Nanobody variants against a HAD superfamily hydrolase

The target was a putative hydrolase of the HAD superfamily from Actinomycetes.

Target sequence: MTGALIVFDIDGTLMDHRAAADEALDNFLRLVGTEPTPSLHNLWIRAEREHFTAWRKGKVSFTEQRRLRMADLLKTLGKTIGGEAKLDQLFELYLAEYERAWRAYPDAPPCLVELRSRGFELAALSNGNSRQQDLKLEHIGVREFFSYVLTSDSLGAAKPHREAFDRAAEALSSPSAELTYIGDDVEVDVLAARAAGWHAFHLDRFGTSHVQGRIKSLSELPALLDR

Starting nanobody, numbered sequentially along the chain: QVQLQESGGGLVQAGGSLRLSCAASGFDVFISVMGWYRQAPGKEREFVAAIFIFGVTLYADSVKGRFTISRDNAKNTVYLQMNSLKPEDTAVYYCAARAYGGKFRFAYWGQGTQVTVSS

A model of the two together, with the target as the first chain:
């Protein structure tokens, strides 16, 4: 038995972030009286990626990245907003819908059950705040499988910075070479974990990756870890 | 706590006008969908008008062109301007708010204000 800790990202790996975000945007747009469109879904996801990247690079605060996402949407809708407090209020409406729409990918619970039954210990490592990520795992019904839930706010460092992985290994009391990370983002998850001396698998649900060690679903993971 | 208080009802002759006010407390009308409903004696409560977060409005066919919903975010107040009133507009008018968040959707209602249109 490898006996190793298997460490998972949450969004895009365990939790279907895109589906939750699309549903939440639809519900938010109903409050604004605007019809949802695929172009608005794409805008929202691209705005998230752009501004979350700026947060990871230290260019904006976590609250500022949320404001910028909402401002991009409102600009596209032709709406004028009267200040930061109003942007925060509007984002909270979206956030409430997003949290209600959290759902596991169908392959996540069976994978986690299988790994636990084989004696693996499981941890989560995600960028974000500890309360939200813990609640997310509870909501999608998988919190019970995880011995550790580590987040960028609790570690004081965010992926893809090496410090996030180094501090996670310390918190897990494990050498980096004995840790395996499962994530959906090539740069932020896979390449960053490998650069810090971890093993990593790329969960490539959309078939866009050329990296070694990719899997297309979590159902493939237990067989790979037995070897 | 959420409270909605209507005012401005009364007796008016057909063809006349009234403006109803709905003062809100415990929440910001800016971040809610606000509406007016009415109930005539012996009838079901019916939709009159709604105003969405950025000012998109919706009206029942029976009042379209005669009634105007608006709001003043600074006063946290929603209005219903009622022009060209008809006897069939006679009803108790209720302000309503949809509050969103958490596990439960709240629907909040005021106590109502009587509008009576005489022929």
């Amino acid at each position: 038995m490898t006996g190793a800790l298997i460490v998972f990202d949450i969004d895009g790996t365990l939790m279907d972030h895109r589906a939750a975000a699309d549903e939440a945007l639809d519900n938010f747009l109903r409050l604004v009286g605007t019809e949802p469109t695929p172009s608005l879904h794409n805008l929202w996801i691209r705005a998230e990626r752009e501004h979350f990247t700026a947060w990871r690079k230290g260019k904006v605060s976590f609250t500022e990245q949320r404001r910028l996402r909402m401002a991009d949407l409102l600009k596209t809708l032709g709406k004028t907003i009267g200040g930061e407090a109003k942007l925060d209020q509007l984002f909270e409406l979206y956030l409430a819908e997003y949290e209600r729409a959290w759902r596991a990918y169908p392959d996540a619970p069976p994978c986690l059950v299988e790994l636990r039954s084989r004696g693996f210990e499981l941890a989560a490592l995600s960028n974000g705040n500890s309360r939200q990520q813990d609640l997310k795992l509870e909501h999608i019904g998988v919190r019970e499988f995880f011995s550790y839930v580590l987040t960028s706010d609790s570690l004081g460092a965010a992926k893809p910075h090496r410090e996030a992985f180094d501090r996670a290994a310390e918190a897990l009391s494990s050498p980096s070479a004995e840790l395996t990370y499962i994530g959906d983002d090539v740069e932020v998850d896979v390449l960053a974990a490998r650069a810090a001396g971890w093993h990593a698998f790329h969960l490539d649900r959309f078939g866009t990756s050329h990296v070694q060690g990719r899997i297309k679903s979590l159902s493939e993971l237990p067989a790979l870890l037995d070897r | 706590q959420v409270q909605l208080q209507e005012s401005g009802g009364g007796l008016v002759q057909a063809g006349g006008s009234l403006r109803l006010s709905c003062a809100a407390s415990g929440f910001d009308v800016f971040i809610s969908v606000m509406g007016w409903y009415r109930q005539a004696p012996g009838k079901e409560r019916e939709f009159v008008a709604a105003i969405f977060i950025f000012g998109v409005t919706l009206y029942a066919d029976s009042v379209k062109g005669r009634f105007t919903i608006s709001r003043d975010n600074a006063k946290n107040t929603v209005y219903l301007q009622m022009n060209s009133l008809k006897p069939e507009d006679t009803a108790v008018y209720y302000c309503a708010a949809r509050a969103y968040g958490g596990k439960f959707r709240f629907a909040y209602w005021g106590q109502g204000t009587q509008v009576t249109v005489s022929s």

None of these binders was made or assayed, so every structure and every effect on binding is a prediction.

The first design, Val56Ile in the nanobody's CDR2 loop, was expected to hurt binding. Val56 had only grazed the target's Val32 and Gly33, and with isoleucine the complex could not be modelled reliably. Such light contact did not explain the loss, and the starting design remained the running best.

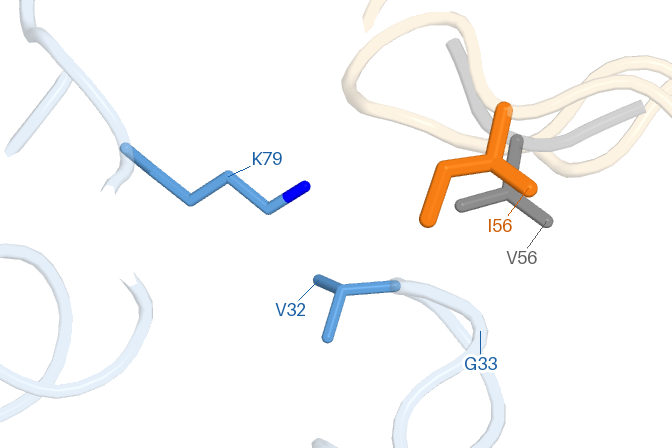
Val56Ile, with the old side chain in gray, the new one in orange, and target Val32, Gly33 and Lys79 in blue. Throughout, dashed lines are the polar contacts of just the one model drawn; only those that persist from model to model count as bonds in the text.

Phe54Gln, also in CDR2, was expected to hurt badly and was dropped. Phe54 had rested against the target's Val32, Leu74, Lys79, Ile81 and Leu90, a largely hydrophobic patch. The variant had no dependable placement, perhaps because a polar amide is a poor partner for that surface.

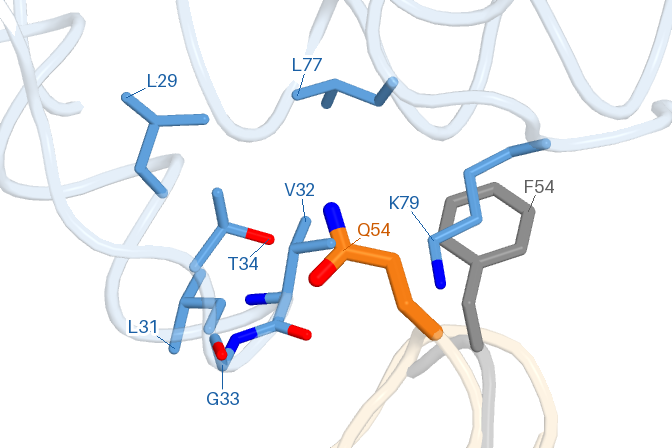
Phe54Gln laid onto the earlier design's pose, near target Val32, Leu77 and Lys79.

In CDR3, Tyr100Leu was expected to make little difference. Tyrosine had made no lasting contact with the target, and leucine only brushed the target's Leu93, so little seemed to be gained or lost. Tyr100 stayed.

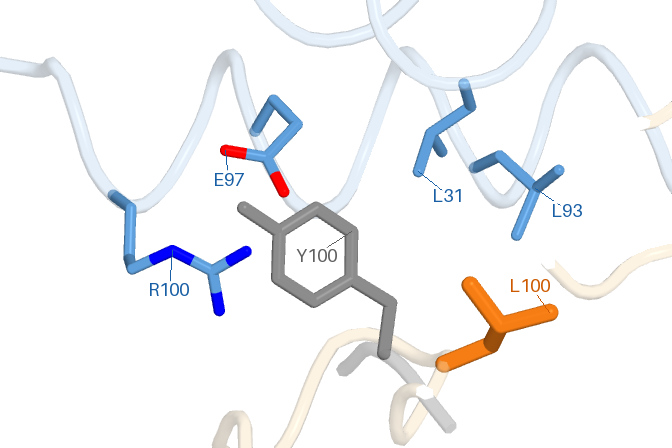
Tyr100Leu with target Leu31, Leu93, Glu97 and Arg100.

The CDR1 change Asp28Trp was expected to hurt severely. Asp28 had formed a salt bridge with the target's Lys86 and a hydrogen bond to its Gln89. The variant's binding geometry was uncertain, but a bulky, uncharged ring could not have kept that salt bridge. Aspartate was retained.

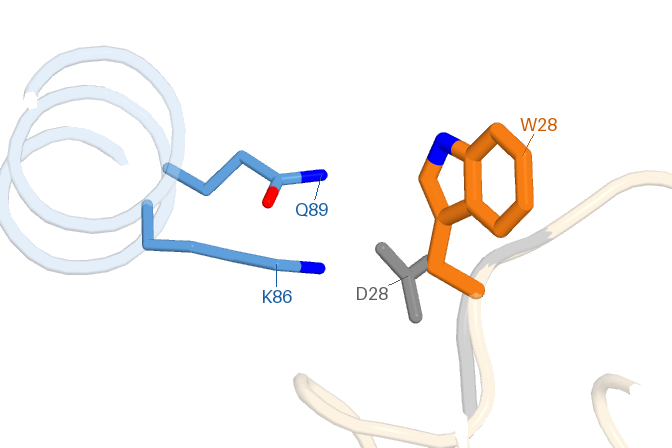
Asp28Trp laid onto the earlier design's pose, beside target Lys86 and Gln89.

Phe54Leu was expected to help, and this design became the running best. Leucine kept the contacts with target Val32, Leu74, Lys79 and Ile81, gave up Leu90, and added a backbone hydrogen bond to Lys79. The binder's Ile31 also reached target Leu93. A smaller side chain that was still hydrophobic may have let CDR2 settle more comfortably.

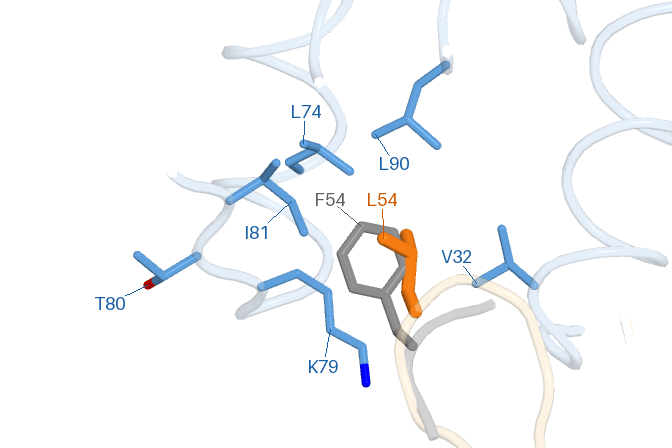
Phe54Leu among target Val32, Leu74, Lys79, Ile81 and Leu90.

With Leu54 carried forward, Ala99Pro in CDR3 was expected to hurt greatly and was discarded. Ala99 had no consistent target contact, and the variant could not be placed with confidence, so contacts offered no explanation. Proline restricts the backbone and may have distorted the loop.

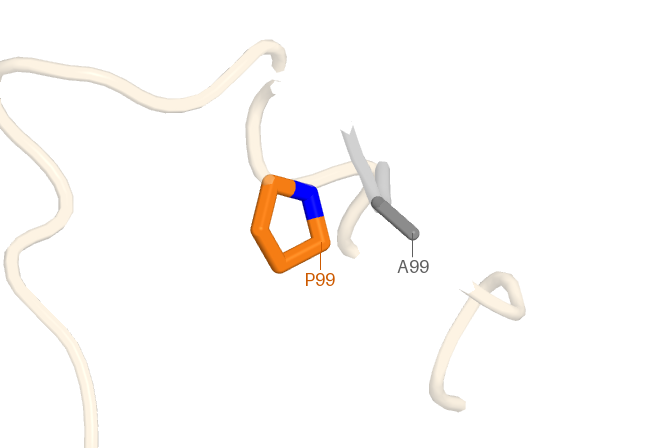
Ala99Pro, with no target residue close enough to be drawn.

The next design paired Ile31Phe in CDR1 with Phe52Asp in CDR2, and together they were expected to hurt badly. Ile31 had leaned on the target's Gln89 and Leu93, while Phe52 had covered its Leu31, Val32 and Gly33. No trustworthy complex emerged. A charge against that nonpolar stretch could be costly, but this design could not separate the two changes, and neither was kept.

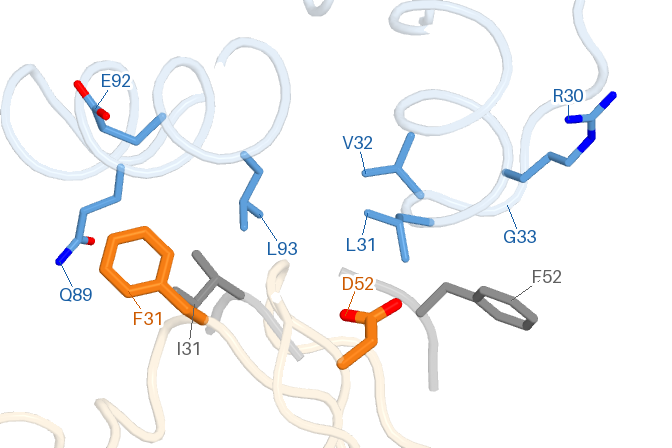
Ile31Phe and Phe52Asp with target Leu31, Val32, Gly33, Gln89 and Leu93.

Phe30Tyr in CDR1 was expected to hurt a great deal, leaving the running best as it was. Phe30 had nestled against target Ile81, Lys86, Gln89 and Leu90. The variant's position was unresolved, though one possibility is that the ring's snug site had no room for an added hydroxyl.

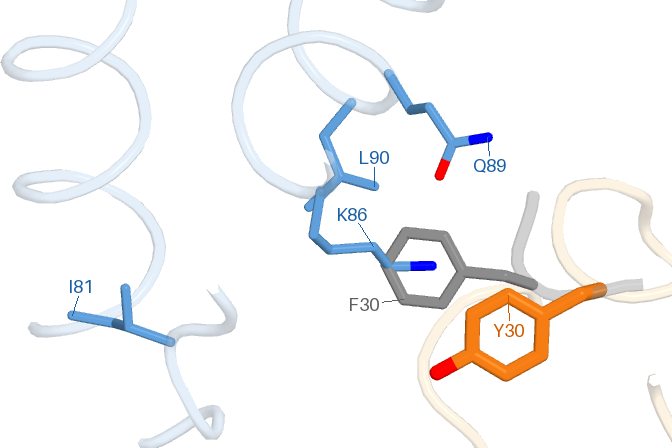
Phe30Tyr with target Ile81, Lys86, Gln89 and Leu90.

Asp28Ile was expected to hurt sharply and was set aside. In the running best, Asp28 hydrogen-bonded to the target's Gln89, which isoleucine's hydrocarbon side chain cannot do. That may be part of why the variant lacked a convincing fit.

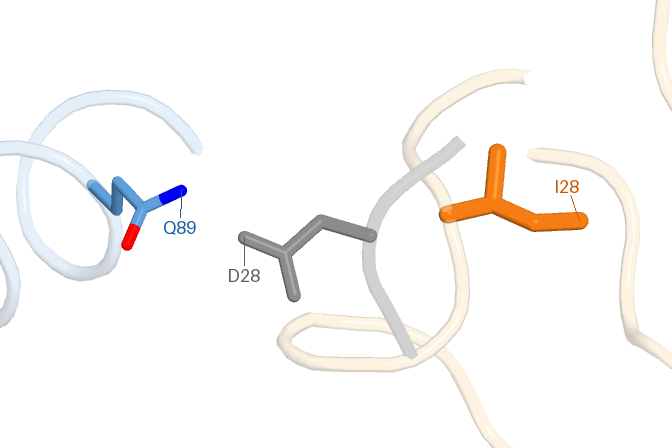
Asp28Ile laid onto the earlier design's pose, beside target Gln89.

Back in CDR2, Ile53Tyr was expected to hurt severely. Ile53 had pressed against the target's Leu31, and their backbones had shared a hydrogen bond. No reliable arrangement was found for tyrosine, whose larger ring might have forced the backbones apart. Isoleucine stayed.

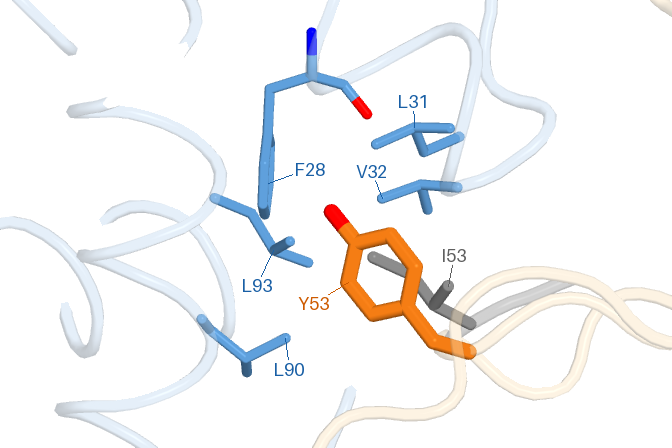
Ile53Tyr laid onto the earlier design's pose, near target Phe28, Leu31, Val32, Leu90 and Leu93.

Asp28Tyr was expected to hurt badly and was not kept. Aspartate's hydrogen bond to target Gln89 had no clear replacement, as the new complex was too uncertain to read. Tyrosine can form hydrogen bonds too, which suggested that aspartate's small size or charge also mattered.

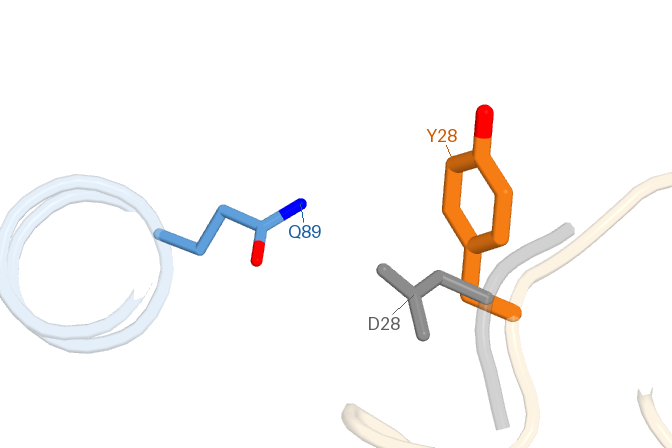
Asp28Tyr beside target Gln89.

Leu54Pro was expected to hurt greatly, so leucine remained. It had touched target Val32, Leu74, Lys79 and Ile81, with a backbone hydrogen bond to Lys79, whereas the proline variant had no well-defined binding position. Proline has less reach and lacks a backbone NH, so it may have spoiled both kinds of interaction.

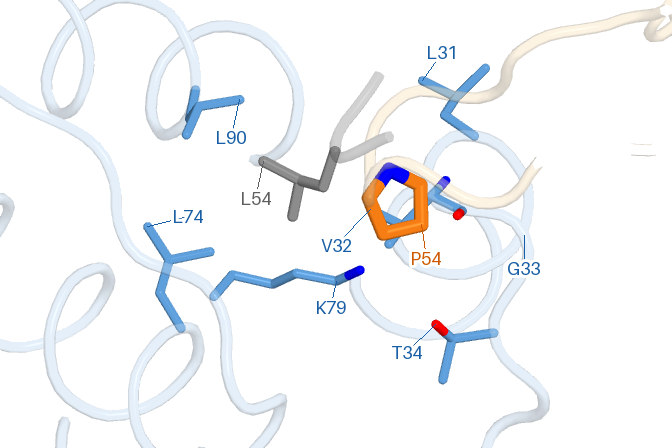
Leu54Pro laid onto the earlier design's pose, near target Val32, Leu74, Lys79 and Leu90.

Asp28Phe was expected to hurt heavily and was dropped. It removed the side chain that hydrogen-bonded to target Gln89 and left the binder's placement in doubt. Along with tryptophan, isoleucine and tyrosine, it suggested that larger, uncharged residues suited this position poorly.

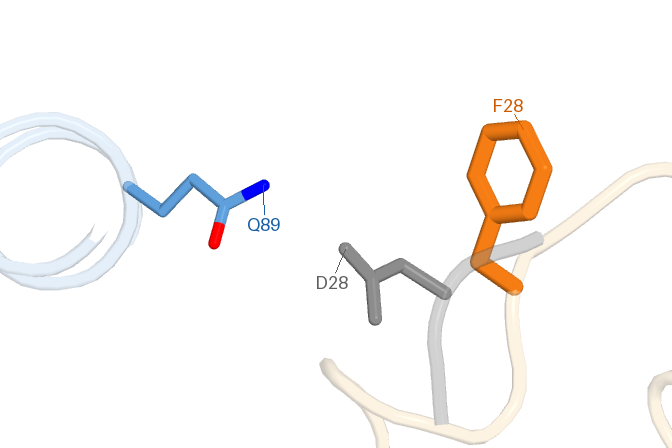
Asp28Phe beside target Gln89.

Made together, Phe30Glu in CDR1 and Leu58Lys in CDR2 were expected to help, and both entered the running best. Position 30 traded its ring's contacts with target Ile81, Lys86, Gln89 and Leu90 for a salt bridge to Lys86, an option tyrosine had not offered. Lys58 lay against target Gly33, where leucine had made no regular contact. Meanwhile, the binder's Asp28 lost its hydrogen bond to target Gln89, and its Ile31 left target Leu93. The salt bridge was a plausible contributor, but neither change was tried alone.

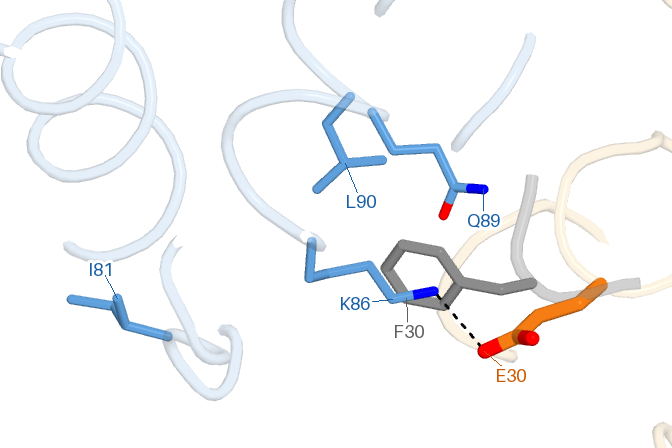
Phe30Glu with target Ile81, Lys86, Gln89 and Leu90.

Val33Arg in CDR1 was expected to hurt and was not carried forward. Valine had sat against the target's Leu31, which arginine only skimmed. The binder's Glu30 gained close packing with target Lys86, but its Lys58 lost touch with target Gly33. A compact nonpolar side chain probably matched the target's leucine better than a long, charged one.

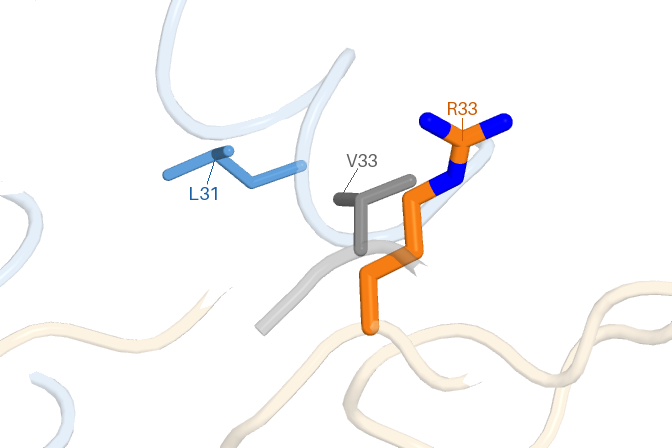
Val33Arg beside target Leu31.

Phe52Ala was expected to hurt, so the running best stood. The ring had spanned target Arg30, Leu31, Val32 and Gly33, while alanine reached only Val32. The binder's Val33 and Ile53 also came away from target Leu31, breaking Ile53's backbone hydrogen bond. In exchange, binder Asp28 formed a salt bridge with target Lys86, and binder Glu30 and Ile31 met target Ile81. These gains apparently did not compensate, suggesting that Phe52 helped seat its neighbours.

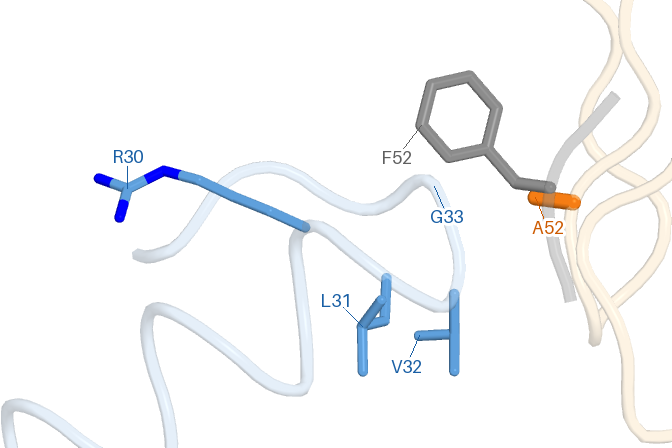
Phe52Ala with target Arg30, Leu31, Val32 and Gly33.

On its own, Ile31Phe was expected to help, giving a new running best. Isoleucine had contacted only the target's Gln89, whereas phenylalanine lay along Lys86, Gln89 and Leu90 of that helix. The broader coverage seemed to outweigh the loss of contact between binder Phe52 and target Arg30, and between binder Lys58 and target Gly33. This pointed to Phe52Asp as the likelier problem in the earlier pair, although positions 30 and 58 had changed since.

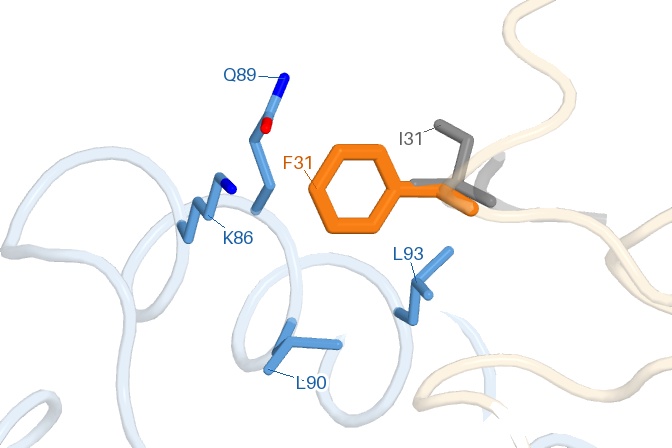
Ile31Phe with target Lys86, Gln89, Leu90 and Leu93.

The best design overall combined Phe30Glu, Ile31Phe, Phe54Leu and Leu58Lys. It was predicted to be far better than the start, with moderate confidence in its modelled interface.

Final sequence: QVQLQESGGGLVQAGGSLRLSCAASGFDVEFSVMGWYRQAPGKEREFVAAIFILGVTKYADSVKGRFTISRDNAKNTVYLQMNSLKPEDTAVYYCAARAYGGKFRFAYWGQGTQVTVSS

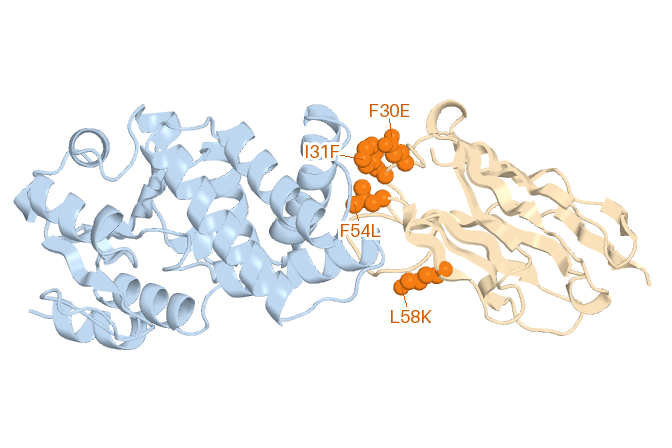
The whole final complex, with the target in pale blue, the binder in pale orange and the side chains that differ from the start as orange spheres.

The predictions favored an interface carried by CDR1 and CDR2. Around the target's Leu31 and Val32, they preferred nonpolar binder residues: compact Val33, broad Phe52, and Ile53 with its backbone hydrogen bond. At binder position 54, facing target Val32 and Lys79, they favored the medium-sized, hydrophobic leucine over phenylalanine. Along the target helix bearing Lys86, Gln89 and Leu90, they favored an aromatic ring at binder position 31 and an acidic Glu30 paired with Lys86, though Glu30 was only assessed alongside binder Lys58. CDR3 played a smaller part, with Tyr100 resting on target Leu93 in the final model.

The predictions argued against bulky, uncharged replacements for the binder's Asp28, at least while position 30 was phenylalanine. They also disfavored tyrosine at 30 or 53, arginine at 33, removal of the ring at 52, glutamine at 54, isoleucine at 56, and proline at 54 or 99.